The starting design was a 79-residue minibinder of three helices and a C-terminal loop, modelled against mRNA-decapping enzyme subunit 2. All structures and binding outcomes described here came from computation alone, and none was measured.

Target sequence: MSNAVRTVESVWNYPRPPALERVPYNLKVVWQPPPQSGAVAVTIADSDHAWAVKETSHPPTYYFPPQDVRLKFLRESRARHTMCEWKGIAHYWDLVPPEKVLNGTSADQLEPIVRARVWSYPSPTPLARDLKEHLCFYPSPQTDPNTVGTWECFADGEKVKPQEGDFYGGWVTSWISGGKKGMKGGDAKDYAGI

Starting binder sequence: MKDLEIALNDLNRAVFVTQLLIKADKKNPEKYRKEFAKVEEAYVKFVENPEDDEDFRKLLKIVDKLERVASEVAGLHPT

Predicted structure:
């Protein structure tokens, strides 16, 4: 604890089109095993060299250079690819059990324990070229019953809260403010029934 | 003013998303046109009184609703 207080940023001052900014602080993702599993926590990603995507109404998403991610714990997901009009085609990644990988089993032979909560742009558009092959994490794993353990994300040493609604994947910390307007992603049931 | 620029950008976003939805789900184009009409109505109402935070948030929420549907129907990634 005891990181320096950061200047508050309003998400309503973020630009459209989105900004790509170097992150001037550390970002970390730590997988936490189930409490009675006997396994130990494993750092999945740890970077001082990430990019942030900042867009009006959203908390930032953070893109880790691949050399700062322990890719041996990840495998390309069979989840469908998605399209972002300014970043390109997103490919998704699954987490496999880190303890089994550390004991010598190849990720390709393991069943995933977190599915499709990591994405990357292997061939981004020119506007997003700095994000090429960088990995972005949802701040928490999905609520899928097949999920094993959880992960915790940290920005500048502060534990991150997920953007509300579990859809957009933004990282909320104490210096990121939605003000009176809030942030996009509210109650998911408001979006059902189109 | 900055809110007016954001609102126009969201309207343009809704045009793109609606076109994508109609291409992806050709059986029900009128349902997406009807939802887009709600965006147009909300945009006009906000522009007529741009100091109203409630009108602004309503516009952004309707566009957010379309984005979520487009993710499910057409594979559009939100931010």
């Amino acid at each position: 604890m005891s990181n320096a207080v950061r200047t508050v940023e309003s998400v309503w001052n973020y630009p459209r089109p989105p900004a790509l900014e170097r992150v001037p602080y550390n970002l970390k993702v730590v997988w936490q095993p189930p409490p009675q599993s006997g396994a130990v926590a494993v750092t999945i990603a740890d970077s001082d060299h990430a990019w942030a995507v900042k867009e009006t109404s959203h908390p930032p998403t953070y893109y880790f250079p691949p050399q700062d991610v322990r890719l041996k714990f990840l495998r390309e997901s069979r989840a469908r690819h998605t399209m972002c009009e300014w970043k390109g085609i997103a490919h998704y990644w699954d987490l496999v059990p880190p303890e089994k990988v550390l004991n010598g089993t190849s990720a390709d032979q393991l069943e995933p324990i977190v599915r499709a909560r990591v994405w990357s742009y292997p061939s981004p558009t020119p506007l997003a070229r700095d994000l090429k092959e960088h990995l972005c994490f949802y701040p928490s794993p999905q609520t899928d019953p097949n999920t094993v353990g959880t992960w915790e994300c940290f920005a500048d040493g502060e534990k991150v809260k997920p953007q509300e609604g579990d859809f957009y994947g933004g990282w909320v910390t104490s210096w990121i403010s939605g003000g009176k307007k809030g942030m996009k992603g509210g109650d998911a049931k408001d979006y059902a029934g189109i | 003013m900055k809110d007016l620029e954001i609102a126009l950008n969201d309207l343009n976003r809704a045009v793109f998303v609606t076109q994508l939805l109609i291409k992806a789900d050709k059986k029900n184009p009128e349902k997406y046109r009807k939802e887009f009409a709600k965006v147009e109505e909300a945009y006009v109402k906000f522009v007529e009184n741009p100091e109203d935070d409630e009108d602004f948030r309503k516009l952004l929420k309707i566009v957010d609703k379309l984005e979520r549907v487009a993710s499910e129907v057409a594979g559009l990634h939100p931010t």

Binder helix 1 lay against target Trp12, Thr56 and Glu85, and helix 2 touched target Ile194. Helix 3 ran from target Trp12 and Lys181 to an aromatic patch of target Phe167, Tyr168 and Tyr191, while the loop paired with the backbone of target Met83.

Each mutant was compared with the reference, meaning the best design up to that point. Residues belong to the binder unless identified as the target's.

## Mutant 1

The combination p.Ile6Gln, p.Arg68Phe and p.Leu76Met was disfavored by the calculation. Gln6 hydrogen-bonded to target Thr56, Phe68 kept the arginine's packing on target Phe167 and Tyr191, and Met76 reached target Cys84. However, Lys2 lost its hydrogen bond to the target Trp12 backbone and Lys61 its salt bridge to target Asp190, which may have outweighed the gains. The starting design remained the reference.

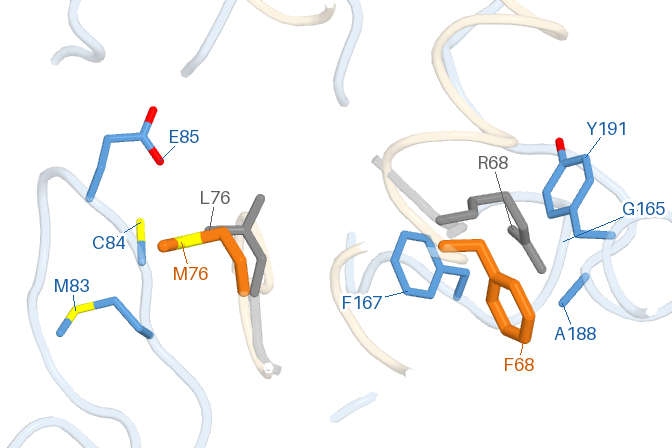
Substitutions p.Arg68Phe and p.Leu76Met near target Met83, Phe167 and Tyr191, with old side chains gray, new ones orange and target residues blue. Throughout, dashed lines are the polar contacts of just the one model drawn; the text follows the consensus of the predictions, so the two can differ.

## Mutant 2

Together, p.Asn9Asp, p.Asp10Tyr and p.Leu76Phe were predicted to be advantageous. Tyr10 gave up the aspartate's salt bridges to target Arg16 and Lys184 for a hydrogen bond to target Ser57. Asp9 took over the pairing with target Arg16, which the neutral asparagine had only grazed. Phe76 extended the leucine's packing on target Met83 to target Glu85, plausibly through its broader ring. All three were carried forward.

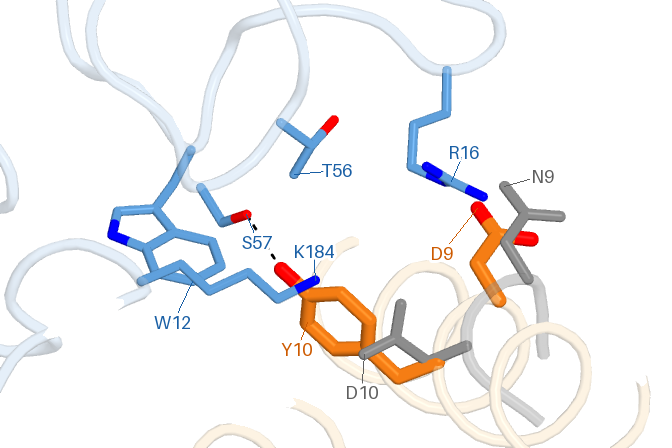
Substitutions p.Asp10Tyr and p.Asn9Asp with target Arg16, Ser57 and Lys184.

## Mutant 3

The set p.Glu35Asp, p.Ser71Gly and p.Glu72Arg was predicted to be tolerated, with essentially no change. Asp35 still reached target Ile194, and position 72 only brushed target Arg80 with either charge. Gly71 lost the serine's backbone hydrogen bond to target Arg80 and most contact with target Phe167. New contacts elsewhere, including a hydrogen bond from Thr79 to the target Tyr168 backbone, may have compensated. The reference was kept.

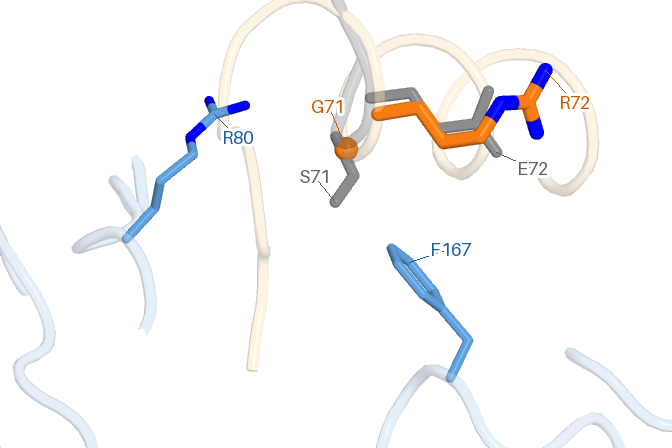
Substitutions p.Ser71Gly and p.Glu72Arg with target Arg80 and Phe167.

## Mutant 4

The mutant carrying p.Glu40Tyr, p.Asp64Trp and p.Thr79Val was favored by the calculation. Val79 kept the threonine's packing on target Trp119 and Tyr168, an aromatic setting likely to suit a nonpolar side chain, and its backbone bonded to target Lys87 and Tyr121. Trp64 lay against target Tyr168, Lys184 and Gly185 but gave up hydrogen bonds to target Tyr168 and Tyr191. Position 40, in helix 2, made no lasting contact before or after. This became the reference.

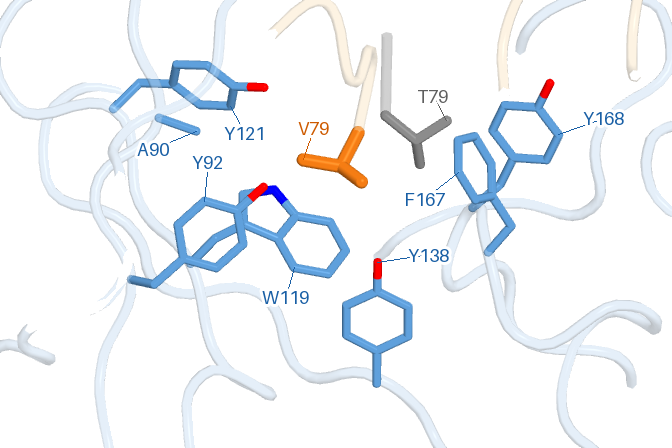
Substitution p.Thr79Val with target Trp119, Tyr121 and Tyr168.

## Mutant 5

Introducing p.Asp3Glu, p.Leu60Arg and p.Phe76Met was predicted to be severely damaging. The binder could not be placed reliably, so its new contacts were unknown. In the reference, which was retained, Asp3 paired with target Lys181, Leu60 rested on target Trp12, and Phe76 covered target Met83 and Glu85. Placing a charge at the nonpolar Leu60 contact was one possible cause.

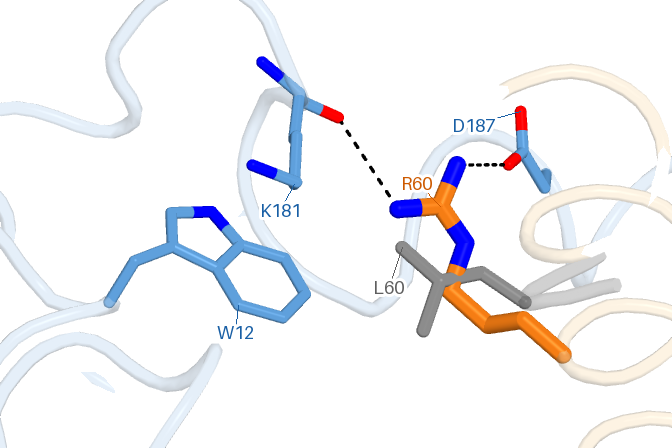
Substitution p.Leu60Arg with target Trp12, Lys181 and Asp187.

## Mutant 6

Substitutions p.Ile62Met, p.Trp64Asp and p.Ser71Tyr, all in helix 3, were jointly predicted to be helpful. The return to Asp64 restored hydrogen bonds to target Tyr168 and Tyr191, whose hydroxyls are natural partners for a carboxylate. Tyr71 lost the serine's side-chain bond to target Arg80 but kept the backbone one, and spanned target Thr82 as well as Phe167. Position 62 stayed out of steady contact. All three entered the reference.

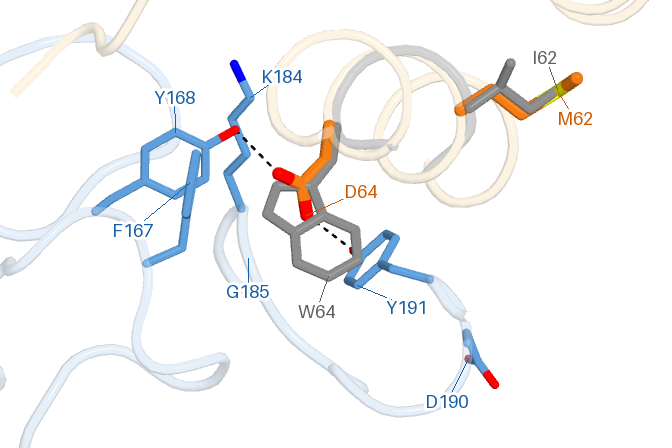
Substitutions p.Trp64Asp and p.Ile62Met with target Tyr168, Lys184 and Tyr191.

## Mutant 7

Combining p.Glu35Trp, p.Arg68Val and p.Phe76Leu was predicted to be harmful. Trp35 touched target Ile194 as the glutamate had. Val68 still met target Phe167 and Tyr191 but could not donate the hydrogen bond that Arg68 now made to the target Gly165 backbone. Leu76 only skimmed target Met83 and Glu85. Either loss could have contributed, and the reference stood.

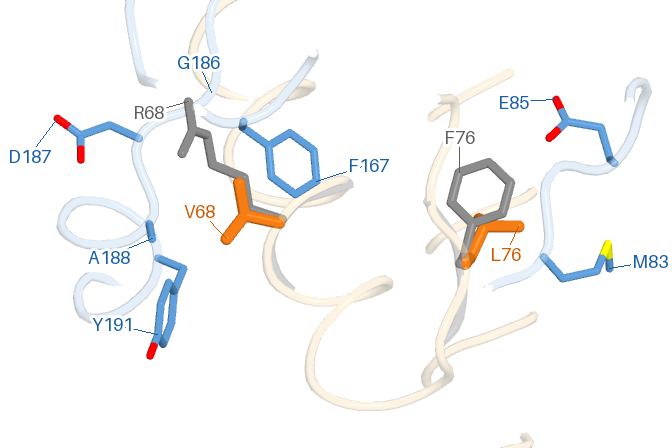
Substitutions p.Arg68Val and p.Phe76Leu with target Met83, Glu85, Phe167 and Tyr191.

## Mutant 8

The reversions p.Asp9Asn, p.Phe76Leu and p.Val79Thr were strongly disfavored by the calculation and were not kept. Asp9 by now scarcely reached target Arg16, so the loop offered the likelier explanation. Leu76 again made little contact with target Met83 and Glu85. Thr79 gained target His58 but lost the valine's packing on target Trp119 and its backbone bond to target Tyr121.

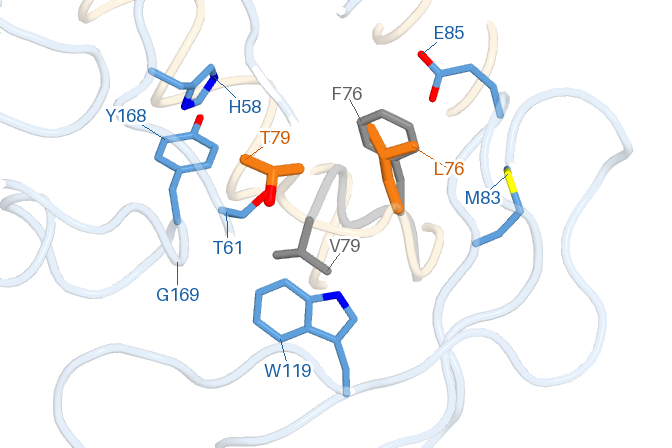
Substitutions p.Val79Thr and p.Phe76Leu with target His58, Met83, Glu85 and Trp119.

## Mutant 9

For p.Arg13Gly, p.Val63Ile and p.Tyr71Arg, the predicted effect was very harmful. Gly13 removed a positive charge from beside target Arg16 and Lys184, but also the salt bridge to target Glu85; glycine may have destabilized helix 1 as well. Arg71 kept the packing on target Thr82 and Phe167 without the backbone bond to target Arg80, a like charge. Position 63 remained marginal, and the reference was unchanged.

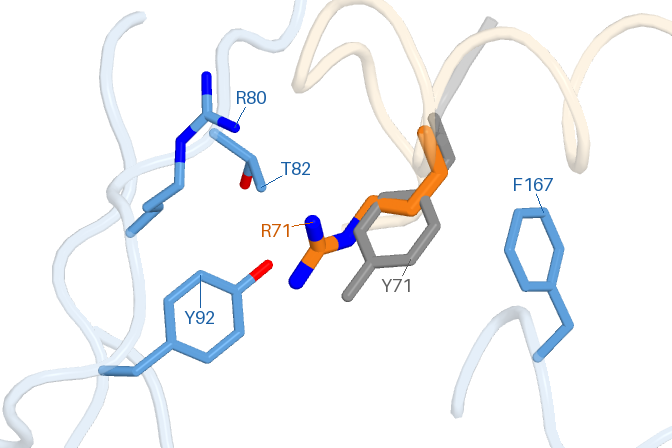
Substitution p.Tyr71Arg with target Arg80, Thr82 and Phe167.

## Mutant 10

The set p.Asp3Lys, p.Ile6Phe and p.Glu67Leu was predicted to be highly damaging and was discarded. No dependable complex emerged, leaving only the old contacts as a guide. Lys3 reversed a charge that had paired with target Lys181, and Leu67 could reproduce neither the glutamate's hydrogen bond to target Tyr168 nor its salt bridge to target Lys184. Phe6 may have crowded target Trp12 and Thr56.

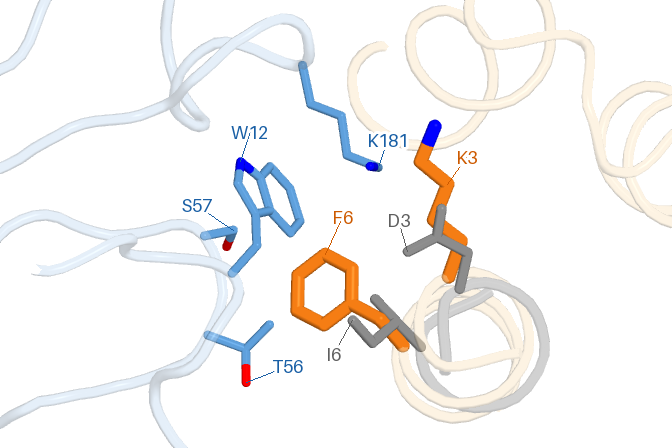
Substitutions p.Ile6Phe and p.Asp3Lys, laid onto the earlier design's pose, with target Trp12, Thr56 and Lys181.

## Mutant 11

Together, p.Asp3Pro, p.Leu20Val and p.Pro78Ala were disfavored by the calculation. Pro3 touched target Lys181 without the former charge pairing. The shorter Val20 lost the leucine's contact with target Met83, and Ala78 barely reached target Tyr168, where the proline had rested. Lys2 also lost its hydrogen bonds to target Trp12 and Asn13, perhaps because the adjacent proline altered the start of helix 1. None was retained.

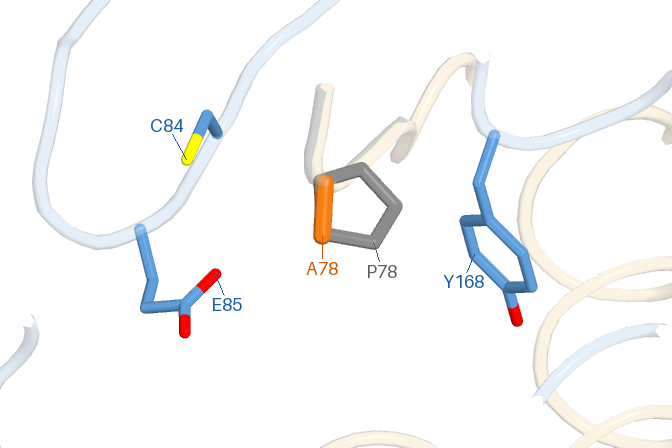
Substitution p.Pro78Ala with target Cys84, Glu85 and Tyr168.

## Mutant 12

Removing three charges through p.Lys2Leu, p.Asp3Gly and p.Arg68Leu was predicted to be damaging. Leu2 lacked the hydrogen bonds to target Trp12 and Asn13, and Gly3 the salt bridge to target Lys181. Leu68 preserved packing on target Phe167 and Tyr191 but not the bond to target Gly165. The polar contacts thus seemed to matter collectively, and the reference was kept.

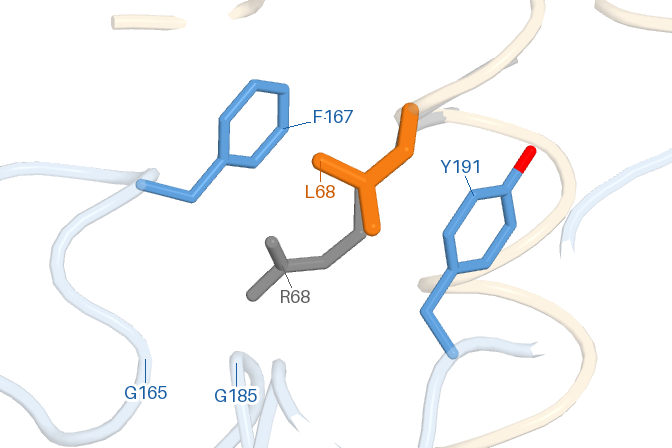
Substitution p.Arg68Leu with target Gly165, Phe167 and Tyr191.

## Mutant 13

The enlargements p.Leu60Trp, p.Tyr71Trp and p.Pro78Tyr were heavily disfavored by the calculation and set aside. Trp60 added contact with target Met183, while Trp71 lost target Thr82. Tyr78 left target Tyr168 and hydrogen-bonded to target Glu55 and Trp86. Given these gains, the contacts did not readily explain so large a decline.

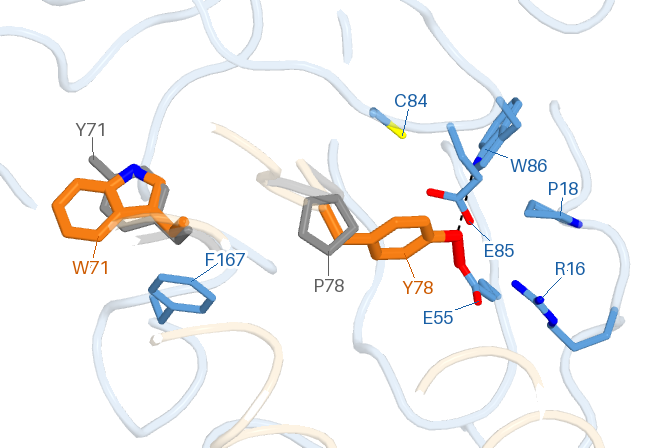
Substitutions p.Pro78Tyr and p.Tyr71Trp with target Glu55, Trp86 and Phe167.

## Mutant 14

Substitutions p.Leu20Val, p.Asp53Glu and p.Phe56Tyr were predicted to be harmful in combination. Val20 again fell short of target Met83. In helix 3, Glu53 exchanged a salt bridge to target Lys181 for packing on target Lys180, while Tyr56 kept the phenylalanine's contacts with target Trp12 and Lys181. Asp64 and Arg68 both lost target Tyr191, suggesting a shift along that helix. The reference stood.

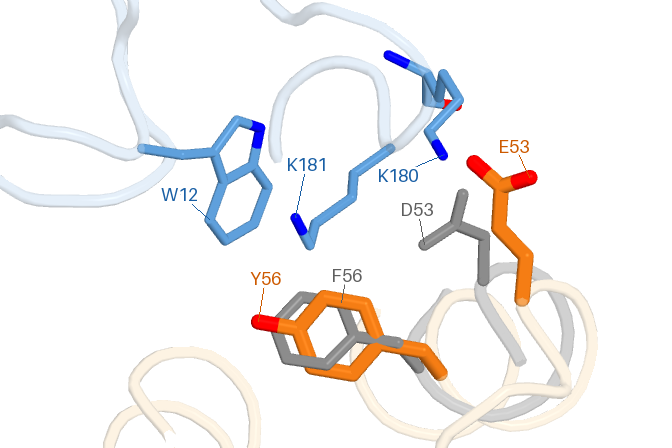
Substitutions p.Phe56Tyr and p.Asp53Glu with target Trp12, Lys180 and Lys181.

## Mutant 15

With p.Lys65Ile, p.Arg68Asn and p.Phe76Asn, the predicted effect was severely damaging. Position 65 moved from target Ile194 to target Tyr191. The short Asn68 kept target Phe167 but lost target Gly165 and Tyr191. Asn76 replaced the ring's packing with a hydrogen bond to the target Met83 backbone, possibly a poor exchange. Nothing was carried forward.

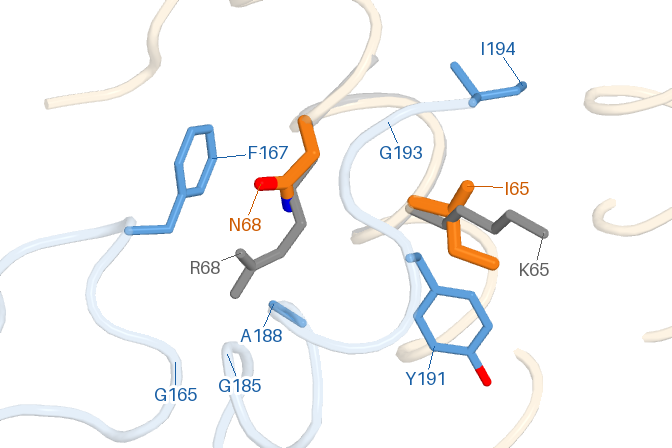
Substitutions p.Arg68Asn and p.Lys65Ile with target Gly165, Phe167, Tyr191 and Ile194.

## Mutant 16

The combination p.Lys65Gln, p.Tyr71Gly and p.Phe76Asn was strongly disfavored by the calculation. Gln65 met target Tyr191 instead of Ile194. Gly71 retained the backbone bond to target Arg80 but had no side chain to cover target Thr82 and Phe167. Asn76 hydrogen-bonded to target Met83 and Glu85, which apparently could not offset the loss of both aromatic rings. The reference was retained.

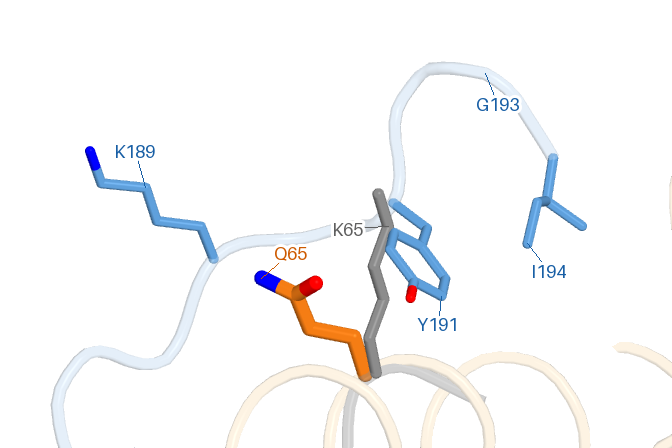
Substitution p.Lys65Gln with target Tyr191 and Ile194.

## Final design and target preferences

Mutant 6 was the best design overall, and the calculation favored it far above the start. It carried p.Asn9Asp, p.Asp10Tyr, p.Glu40Tyr, p.Ile62Met, p.Ser71Tyr, p.Leu76Phe and p.Thr79Val.

Final binder sequence: MKDLEIALDYLNRAVFVTQLLIKADKKNPEKYRKEFAKVYEAYVKFVENPEDDEDFRKLLKMVDKLERVAYEVAGFHPV

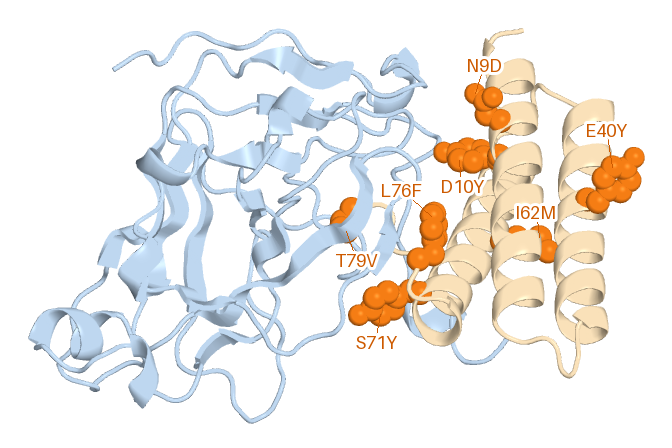
The whole final complex, with the target pale blue, the binder pale orange and side chains differing from the start as orange spheres.

Because substitutions always came in threes, preferences at single positions remained inferences. In the loop, the predictions favored backbone pairing with target Met83 and well-fitted nonpolar side chains: Phe76 on target Met83 and Glu85, Pro78 on target Tyr168, and Val79 on target Trp119. Around the aromatic patch, they favored packing combined with hydrogen bonding, supplied by Tyr71, Arg68 and the acids Glu67 and Asp64, although Trp64 also appeared in a favored mutant.

Elsewhere, the predictions favored nonpolar Ile6, Phe56 and Leu60, joined by Tyr10, around target Trp12, and short acids at positions 3 and 53 beside target Lys181. Lys2 bonded to target Trp12 and Asn13, Arg13 paired with target Glu85, and Leu20 reached target Met83. Positions 40 and 62 had no evident interface role. The changes to avoid, as predicted, were removing or reversing paired charges, replacing Arg68, shrinking Leu20 or Phe76, exchanging Tyr71 or Pro78, and putting a charged or much bulkier residue at position 60.